The target is a putative pre-16S rRNA nuclease from the Terrabacteria group: MRLLGLDLGTKTLGVAISDLTLTIANPLTTIRFNEADYDSLLPKIKELVVNEKISKLILGLPKNMNNTIGSRAEETILFKEKLEEYLNMEVVLQDERRSTIEATNYMLEANVSRKKRKQKIDGLAAAIILQTYLDRMKGR

The starting design is an 82-residue minibinder: SLADRRDQALAARLLHRYIRAGRRLAAALDAVNAAEPGSPENRRLQRVAQRRKENAERILGQYWEVQDRRFEREMREARERQ

Folding the sequences together gives this model.
Amino acid sequence: MRLLGLDLGTKTLGVAISDLTLTIANPLTTIRFNEADYDSLLPKIKELVVNEKISKLILGLPKNMNNTIGSRAEETILFKEKLEEYLNMEVVLQDERRSTIEATNYMLEANVSRKKRKQKIDGLAAAIILQTYLDRMKGR
Amino acid sequence: SLADRRDQALAARLLHRYIRAGRRLAAALDAVNAAEPGSPENRRLQRVAQRRKENAERILGQYWEVQDRRFEREMREARERQ
Repeated sequence: MRLLGLDLGTKTLGVAISDLTLTIANPLTTIRFNEADYDSLLPKIKELVVNEKISKLILGLPKNMNNTIGSRAEETILFKEKLEEYLNMEVVLQDERRSTIEATNYMLEANVSRKKRKQKIDGLAAAIILQTYLDRMKGR
Repeated sequence: SLADRRDQALAARLLHRYIRAGRRLAAALDAVNAAEPGSPENRRLQRVAQRRKENAERILGQYWEVQDRRFEREMREARERQ
């Protein structure tokens, strides 16, 4: 069974999925939703969980630079609780520094020399979150 | 096809390496920001960050080369089905 990584934004949910050996995270998709309408995500995530035979969800926890809990983190914790109740599944919070996500996205955007198409990877932030969790599990 | 499955796996491994390289770059940039501006230690840390950036850019380039190959294969195969 596989793991699902989630990056909750204000209007988008980034999604990543692990391989069967729980070693590599791959970006999967971005789900768009109306701001604050987090409940609309629950059935969509359930569909992914069933179809991909997911055993655990890894939800990114955004923290302030001084490691304090802000309003985004509070919303994320509430969403975790809703997900756990709705799915009857474990949801693990993965602390991920925004500087890692920003540095990775910045390098991707800076490689814009390829004008024929947008240099974009849907679900990349979710893949960073999931990969961090997978690496930590293996002591990396 | 077999070739596309192999390229898909290679792209996944390259993206994994890219994410790890980005994590290393972020840590290096944090160290630069924590060091006294203009100090010899700050300058040393900037050189480390530059090497981490160049490595990440190289891996990203390899990733896009694989994805271009997959796209060209898909386009060729689609034309052959017409």

The site spans the target's helical stretches from Ser99 to Asn111 and from Leu124 to Asp135, the intervening loop around Ile121, and the segment from Ile24 to Pro27. The binder lays two helices against it. All structures and outcomes here are computed predictions, untested by experiment.

The first candidate carries L15M, in the binder's first helix, and the predicted outcome is a gain of affinity. Leu15 rests against target Pro27; methionine keeps that contact and also reaches Ile121 and Leu124. Its longer, flexible side chain probably fills this nonpolar patch better. The mutation is kept.

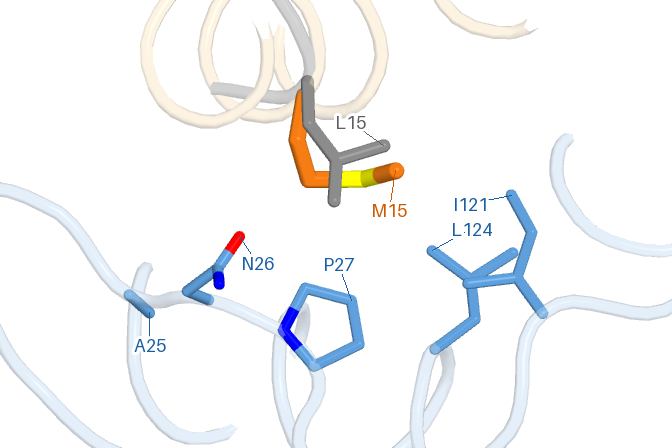
L15M beside target Pro27, Ile121 and Leu124, with the old side chain gray, the new one orange and target residues blue. Only one of the repeated predictions is pictured each time, with dashes for its possible hydrogen bonds; the text goes by what most predictions agree on, which may be fewer bonds.

A12N is likely a wash. Binder Ala12 grazes target Ile24 and Asn26, while asparagine settles against Asn26. Elsewhere, binder Arg23 loses a hydrogen bond to target Thr132, so the changes may cancel. Ala12 stays.

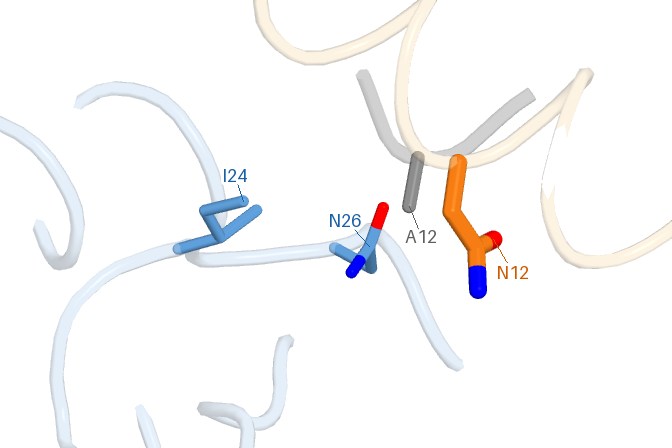
A12N beside target Ile24 and Asn26.

Predicted affinity after H16R stands below that of the best design so far. Binder His16 lies against target Ile24 and Gln131, whereas the arginine variant cannot be placed reliably. A compact ring may fit here better than a long, charged chain, and His16 is retained.

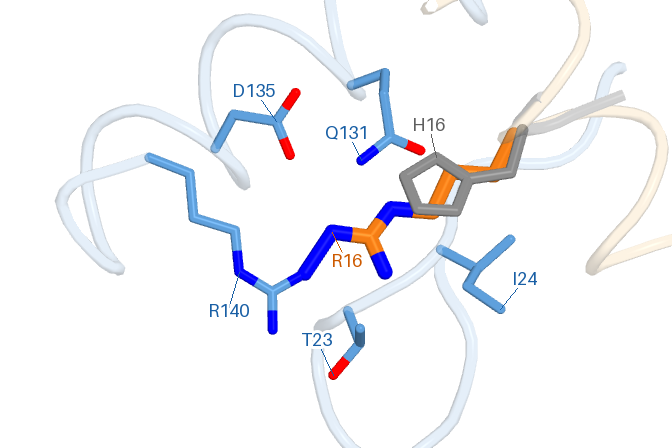
H16R near target Ile24, Gln131, Asp135 and Arg140.

Incorporating R23Q and D68W together is expected to reduce affinity. Binder Arg23 hydrogen-bonds to target Thr132 and forms a salt bridge with Asp135; neutral glutamine finds no lasting partner. On the second helix, Trp68 meets target Lys116, where Asp68 had no stable contact. The binder also shifts, and among other changes its Met15 trades target Pro27 and Ile121 for Gln131. Neither mutation can be blamed alone, and both are dropped.

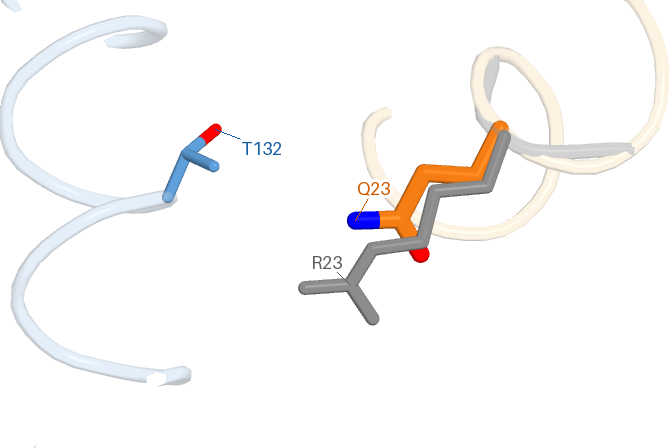
R23Q near target Thr132, with the old binder overlaid on the new pose.

With I19T, the complex is likely far looser than with the best design so far. Binder Ile19 nestles against target Ala127, Ile128 and Gln131. The variant has no dependable pose, but threonine is smaller and more polar, which suggests that this spot needs nonpolar bulk. Ile19 stays.

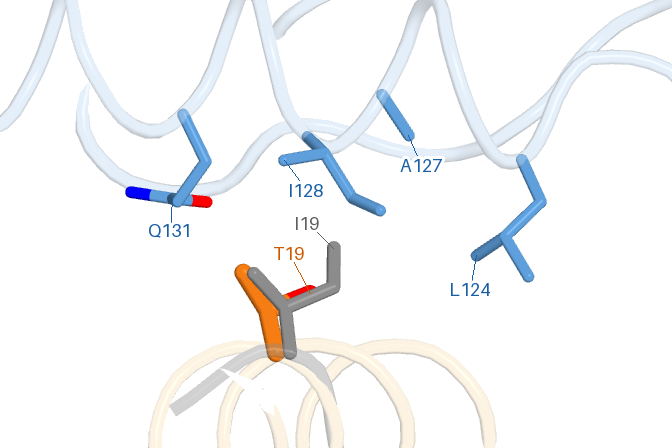
I19T overlaid on the earlier pose, near target Ala127, Ile128 and Gln131.

Judged against the best design so far, the M15Q candidate's predicted hold on the target is far looser. Its placement is too uncertain to assign contacts. Glutamine has roughly methionine's reach, but its amide is presumably a poor match for target Pro27, Ile121 and Leu124. Length alone seems insufficient, and Met15 remains.

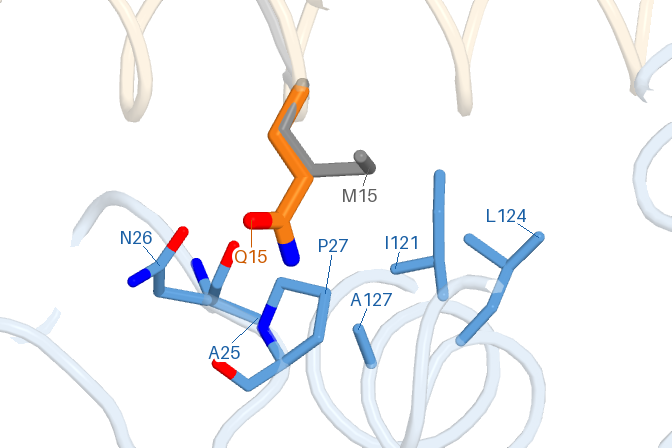
M15Q overlaid on the earlier pose, near target Pro27, Ile121 and Leu124.

For I19E, the predicted outcome is a large loss of affinity. No trustworthy pose emerges. Putting glutamate where isoleucine meets target Ala127 and Ile128 would probably strip water from a charge without offering it a partner. The mutation is discarded.

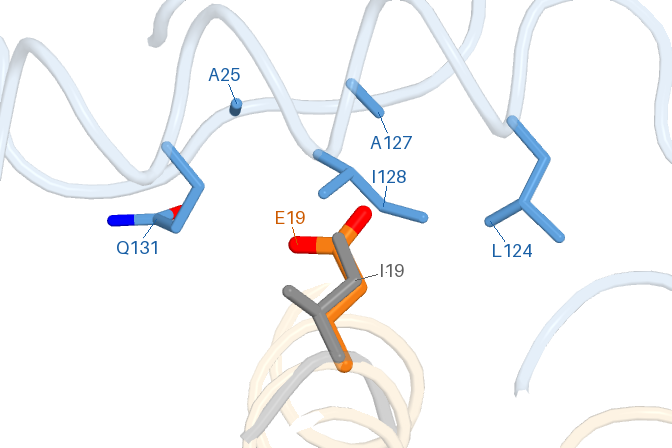
I19E overlaid on the earlier pose, near target Leu124, Ala127 and Ile128.

The pair R13L and E57D is likely an improvement. Binder position 13 makes no lasting contact with either side chain. On the second helix, Glu57 lies against target Met107, while the shorter Asp57 touches Tyr106 and hydrogen-bonds to it. That bond may help, but so might an indirect effect of Leu13, and neither mutation is tested alone. Both are carried forward.

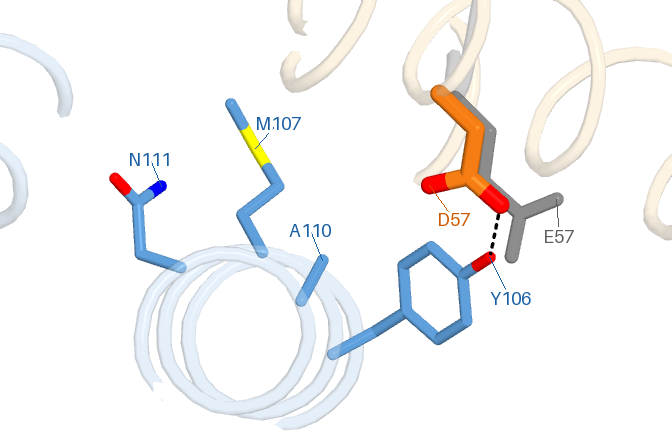
E57D near target Tyr106, Met107 and Asn111.

After D30N, modelled affinity falls below that of the best design so far. Binder Asp30 sits against target Ser99, which asparagine only brushes. Target Ala103 gains a contact with binder Ala26 but loses one with Leu25, and binder Leu60 parts from target Asn111. Removing the charge may subtly reseat the helices, so Asp30 is retained.

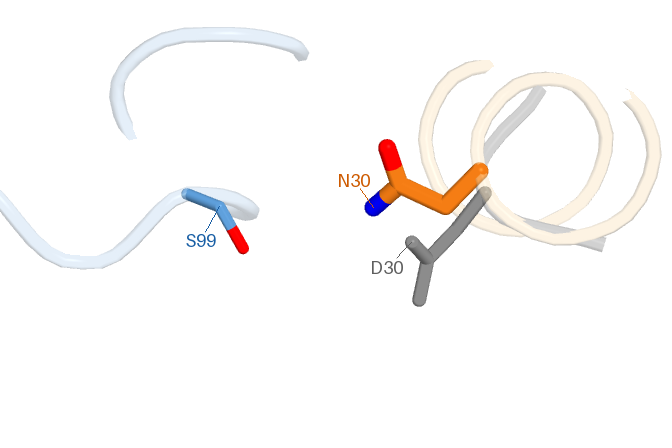
D30N beside target Ser99, with the old binder overlaid on the new pose.

Introducing L29I is predicted to reduce affinity sharply. Binder Leu29 touches target Ser99, Glu102 and Ala103, while isoleucine merely skims Ala103. The two are isomers, but isoleucine branches closer to the backbone and apparently cannot cover the same surface. Leu29 stays.

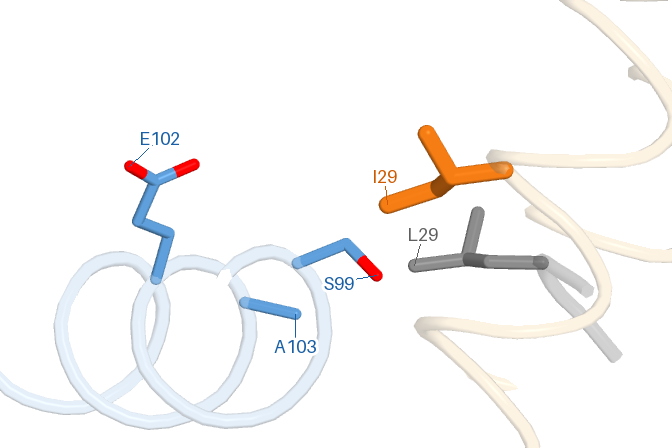
L29I beside target Ser99, Glu102 and Ala103.

The complex with the binder bearing Y63P and F71N is likely much looser. Binder Tyr63 leans on target Ile121, Phe71 has no persistent contact, and the variant cannot be positioned with confidence. Proline removes the aromatic ring and tends to break helices, making it the natural suspect, though the pairing leaves this unproven. Neither is kept.

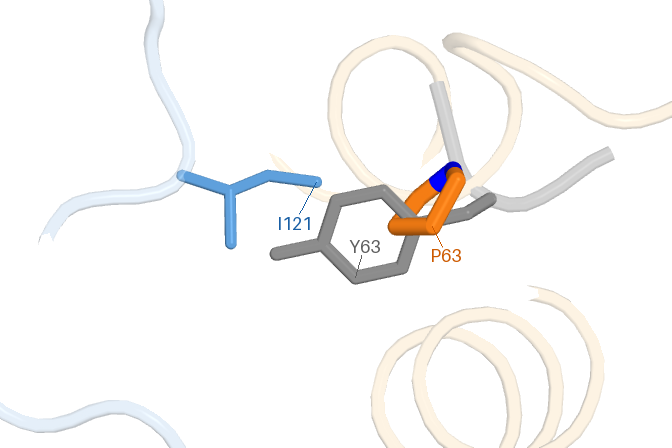
Y63P overlaid on the earlier pose, beside target Ile121.

With Y18L and L25W, the computed hold on the target is far weaker than that of the best design so far. Binder Tyr18 contacts target Met107, Ile121 and Leu124 and hydrogen-bonds to the Met107 backbone; leucine keeps only the packing against Met107. Binder Trp25 meets target Ala103 and Tyr106 just as Leu25 does, and binder Ala26 picks up target Thr100. Either the lost ring or the added bulk could be responsible, and both mutations are dropped.

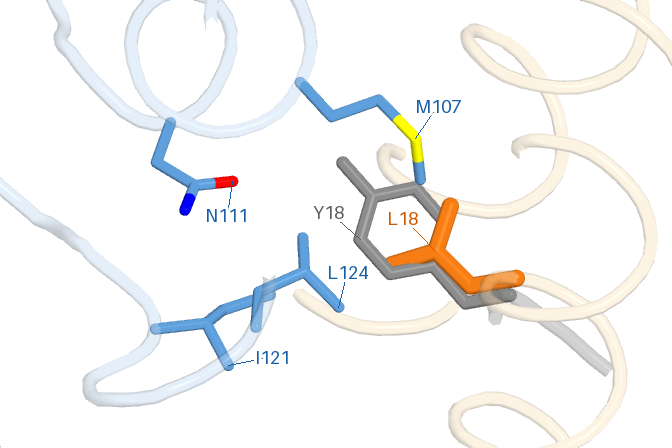
Y18L near target Met107, Ile121 and Leu124.

For Y18Q, the prediction is a large loss of affinity. No reliable pose shows what becomes of tyrosine's contacts with target Met107, Ile121 and Leu124. Glutamine can form hydrogen bonds but lacks a broad nonpolar face, which is probably what these neighbors require. It is not adopted.

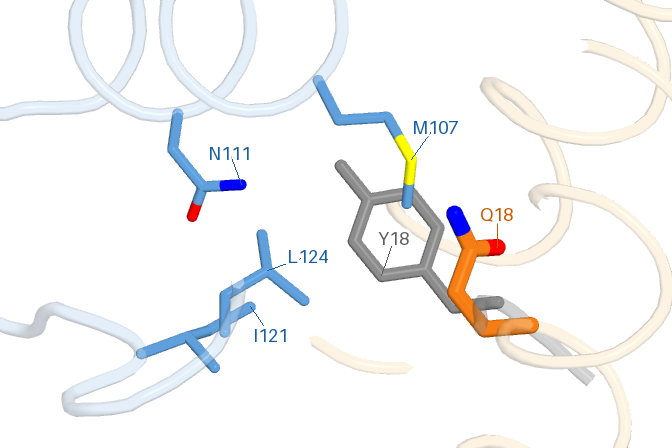
Y18Q overlaid on the earlier pose, near target Met107, Ile121 and Leu124.

A26S is likely a setback. Binder Ala26 sits against target Ser99 and hydrogen-bonds to it through its own backbone. Serine instead bonds to the backbone of Ser99, and binder Leu25 loses touch with target Ala103. The added hydroxyl may disturb a close fit, and Ala26 remains.

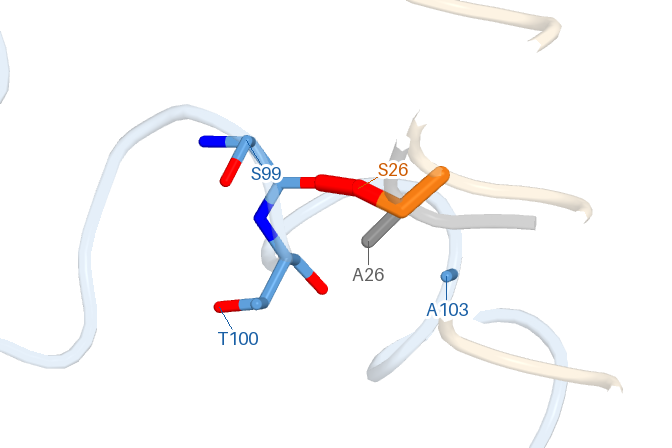
A26S beside target Ser99, Thr100 and Ala103.

Expected affinity after I19F and R23K stands far below that of the best design so far. Binder Phe19 keeps target Ala127 and Ile128 and adds Leu124, but gives up Pro27 and Gln131. Binder Arg23 lies along target Gln131, Thr132 and Asp135, whereas lysine only grazes Thr100 and Asp135 and loses the salt bridge. Both mutations preserve chemical class, so shape may be the problem at either position. Both are discarded.

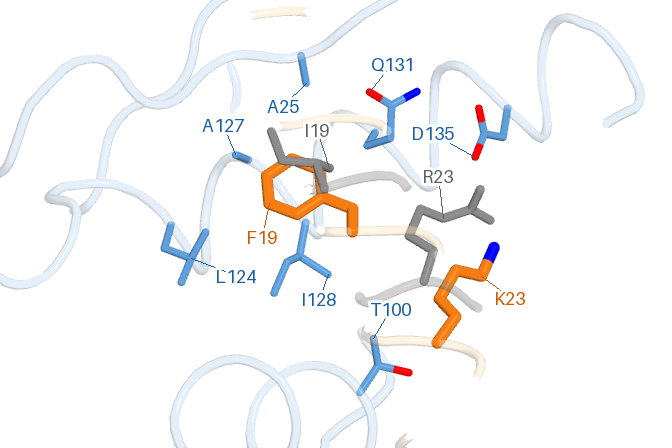
I19F and R23K near target Leu124, Ala127, Ile128, Gln131 and Asp135.

Incorporating Y18F is predicted to boost affinity. Without the hydroxyl, the hydrogen bond to the target's Met107 backbone disappears. The ring stays on Met107 and exchanges Ile121 and Leu124 for Thr104, while binder Ile19 now reaches target Leu124. Taken with the leucine and glutamine candidates, this suggests that the aromatic ring matters more than the hydrogen bond. The mutation is kept.

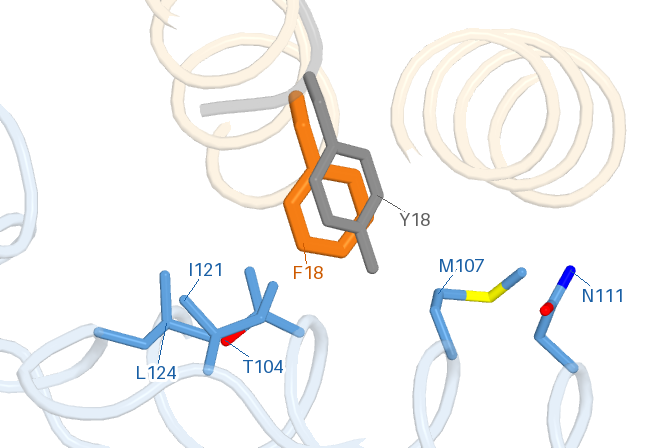
Y18F near target Thr104, Met107, Ile121 and Leu124.

The best design overall combines R13L, L15M, Y18F and E57D, has a confidently modelled interface, and is predicted to be far better than the start: SLADRRDQALAALLMHRFIRAGRRLAAALDAVNAAEPGSPENRRLQRVAQRRKENADRILGQYWEVQDRRFEREMREARERQ

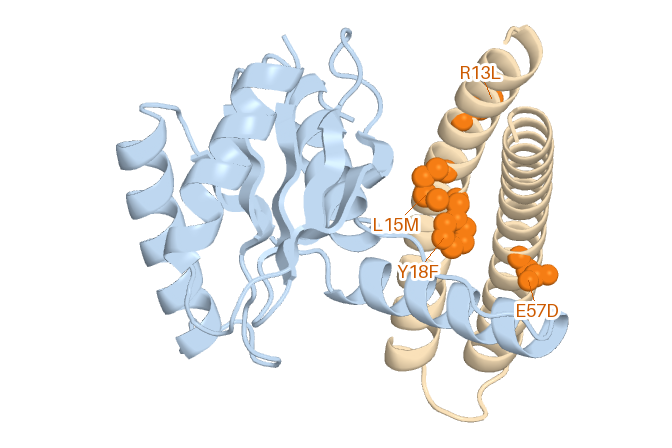
The final complex, with the target pale blue, the binder pale orange and side chains that differ from the start as orange spheres.

The predictions favor a nonpolar core on the binder's first helix: flexible Met15 against target Pro27 and Ile121, aromatic Phe18 against target Thr104 and Met107, and branched Ile19 against target Leu124, Ala127 and Ile128. Beside this core, binder His16 hydrogen-bonds to target Gln131, and binder Arg23 pairs with target Asp135. Near target Ser99 and Ala103, the favored binder keeps Leu25, a small Ala26, Leu29 and Asp30.

On the second helix, binder Lys53, Ala56 and Leu60 cover target Met107, Leu108 and Asn111, while the binder's aromatic Tyr63 and Trp64 meet the target loop around Ile121. Binder Asp57 now hydrogen-bonds to target Asn111. None of these positions is tested alone, so their requirements are less certain.

The predictions argue against polar side chains at binder positions 15, 18 and 19, against arginine at 16 and, more tentatively, against replacing Arg23 or putting proline in the second helix. They also disfavor the seemingly mild A26S, L29I and D30N, in a region where the target appears to reward an exact fit.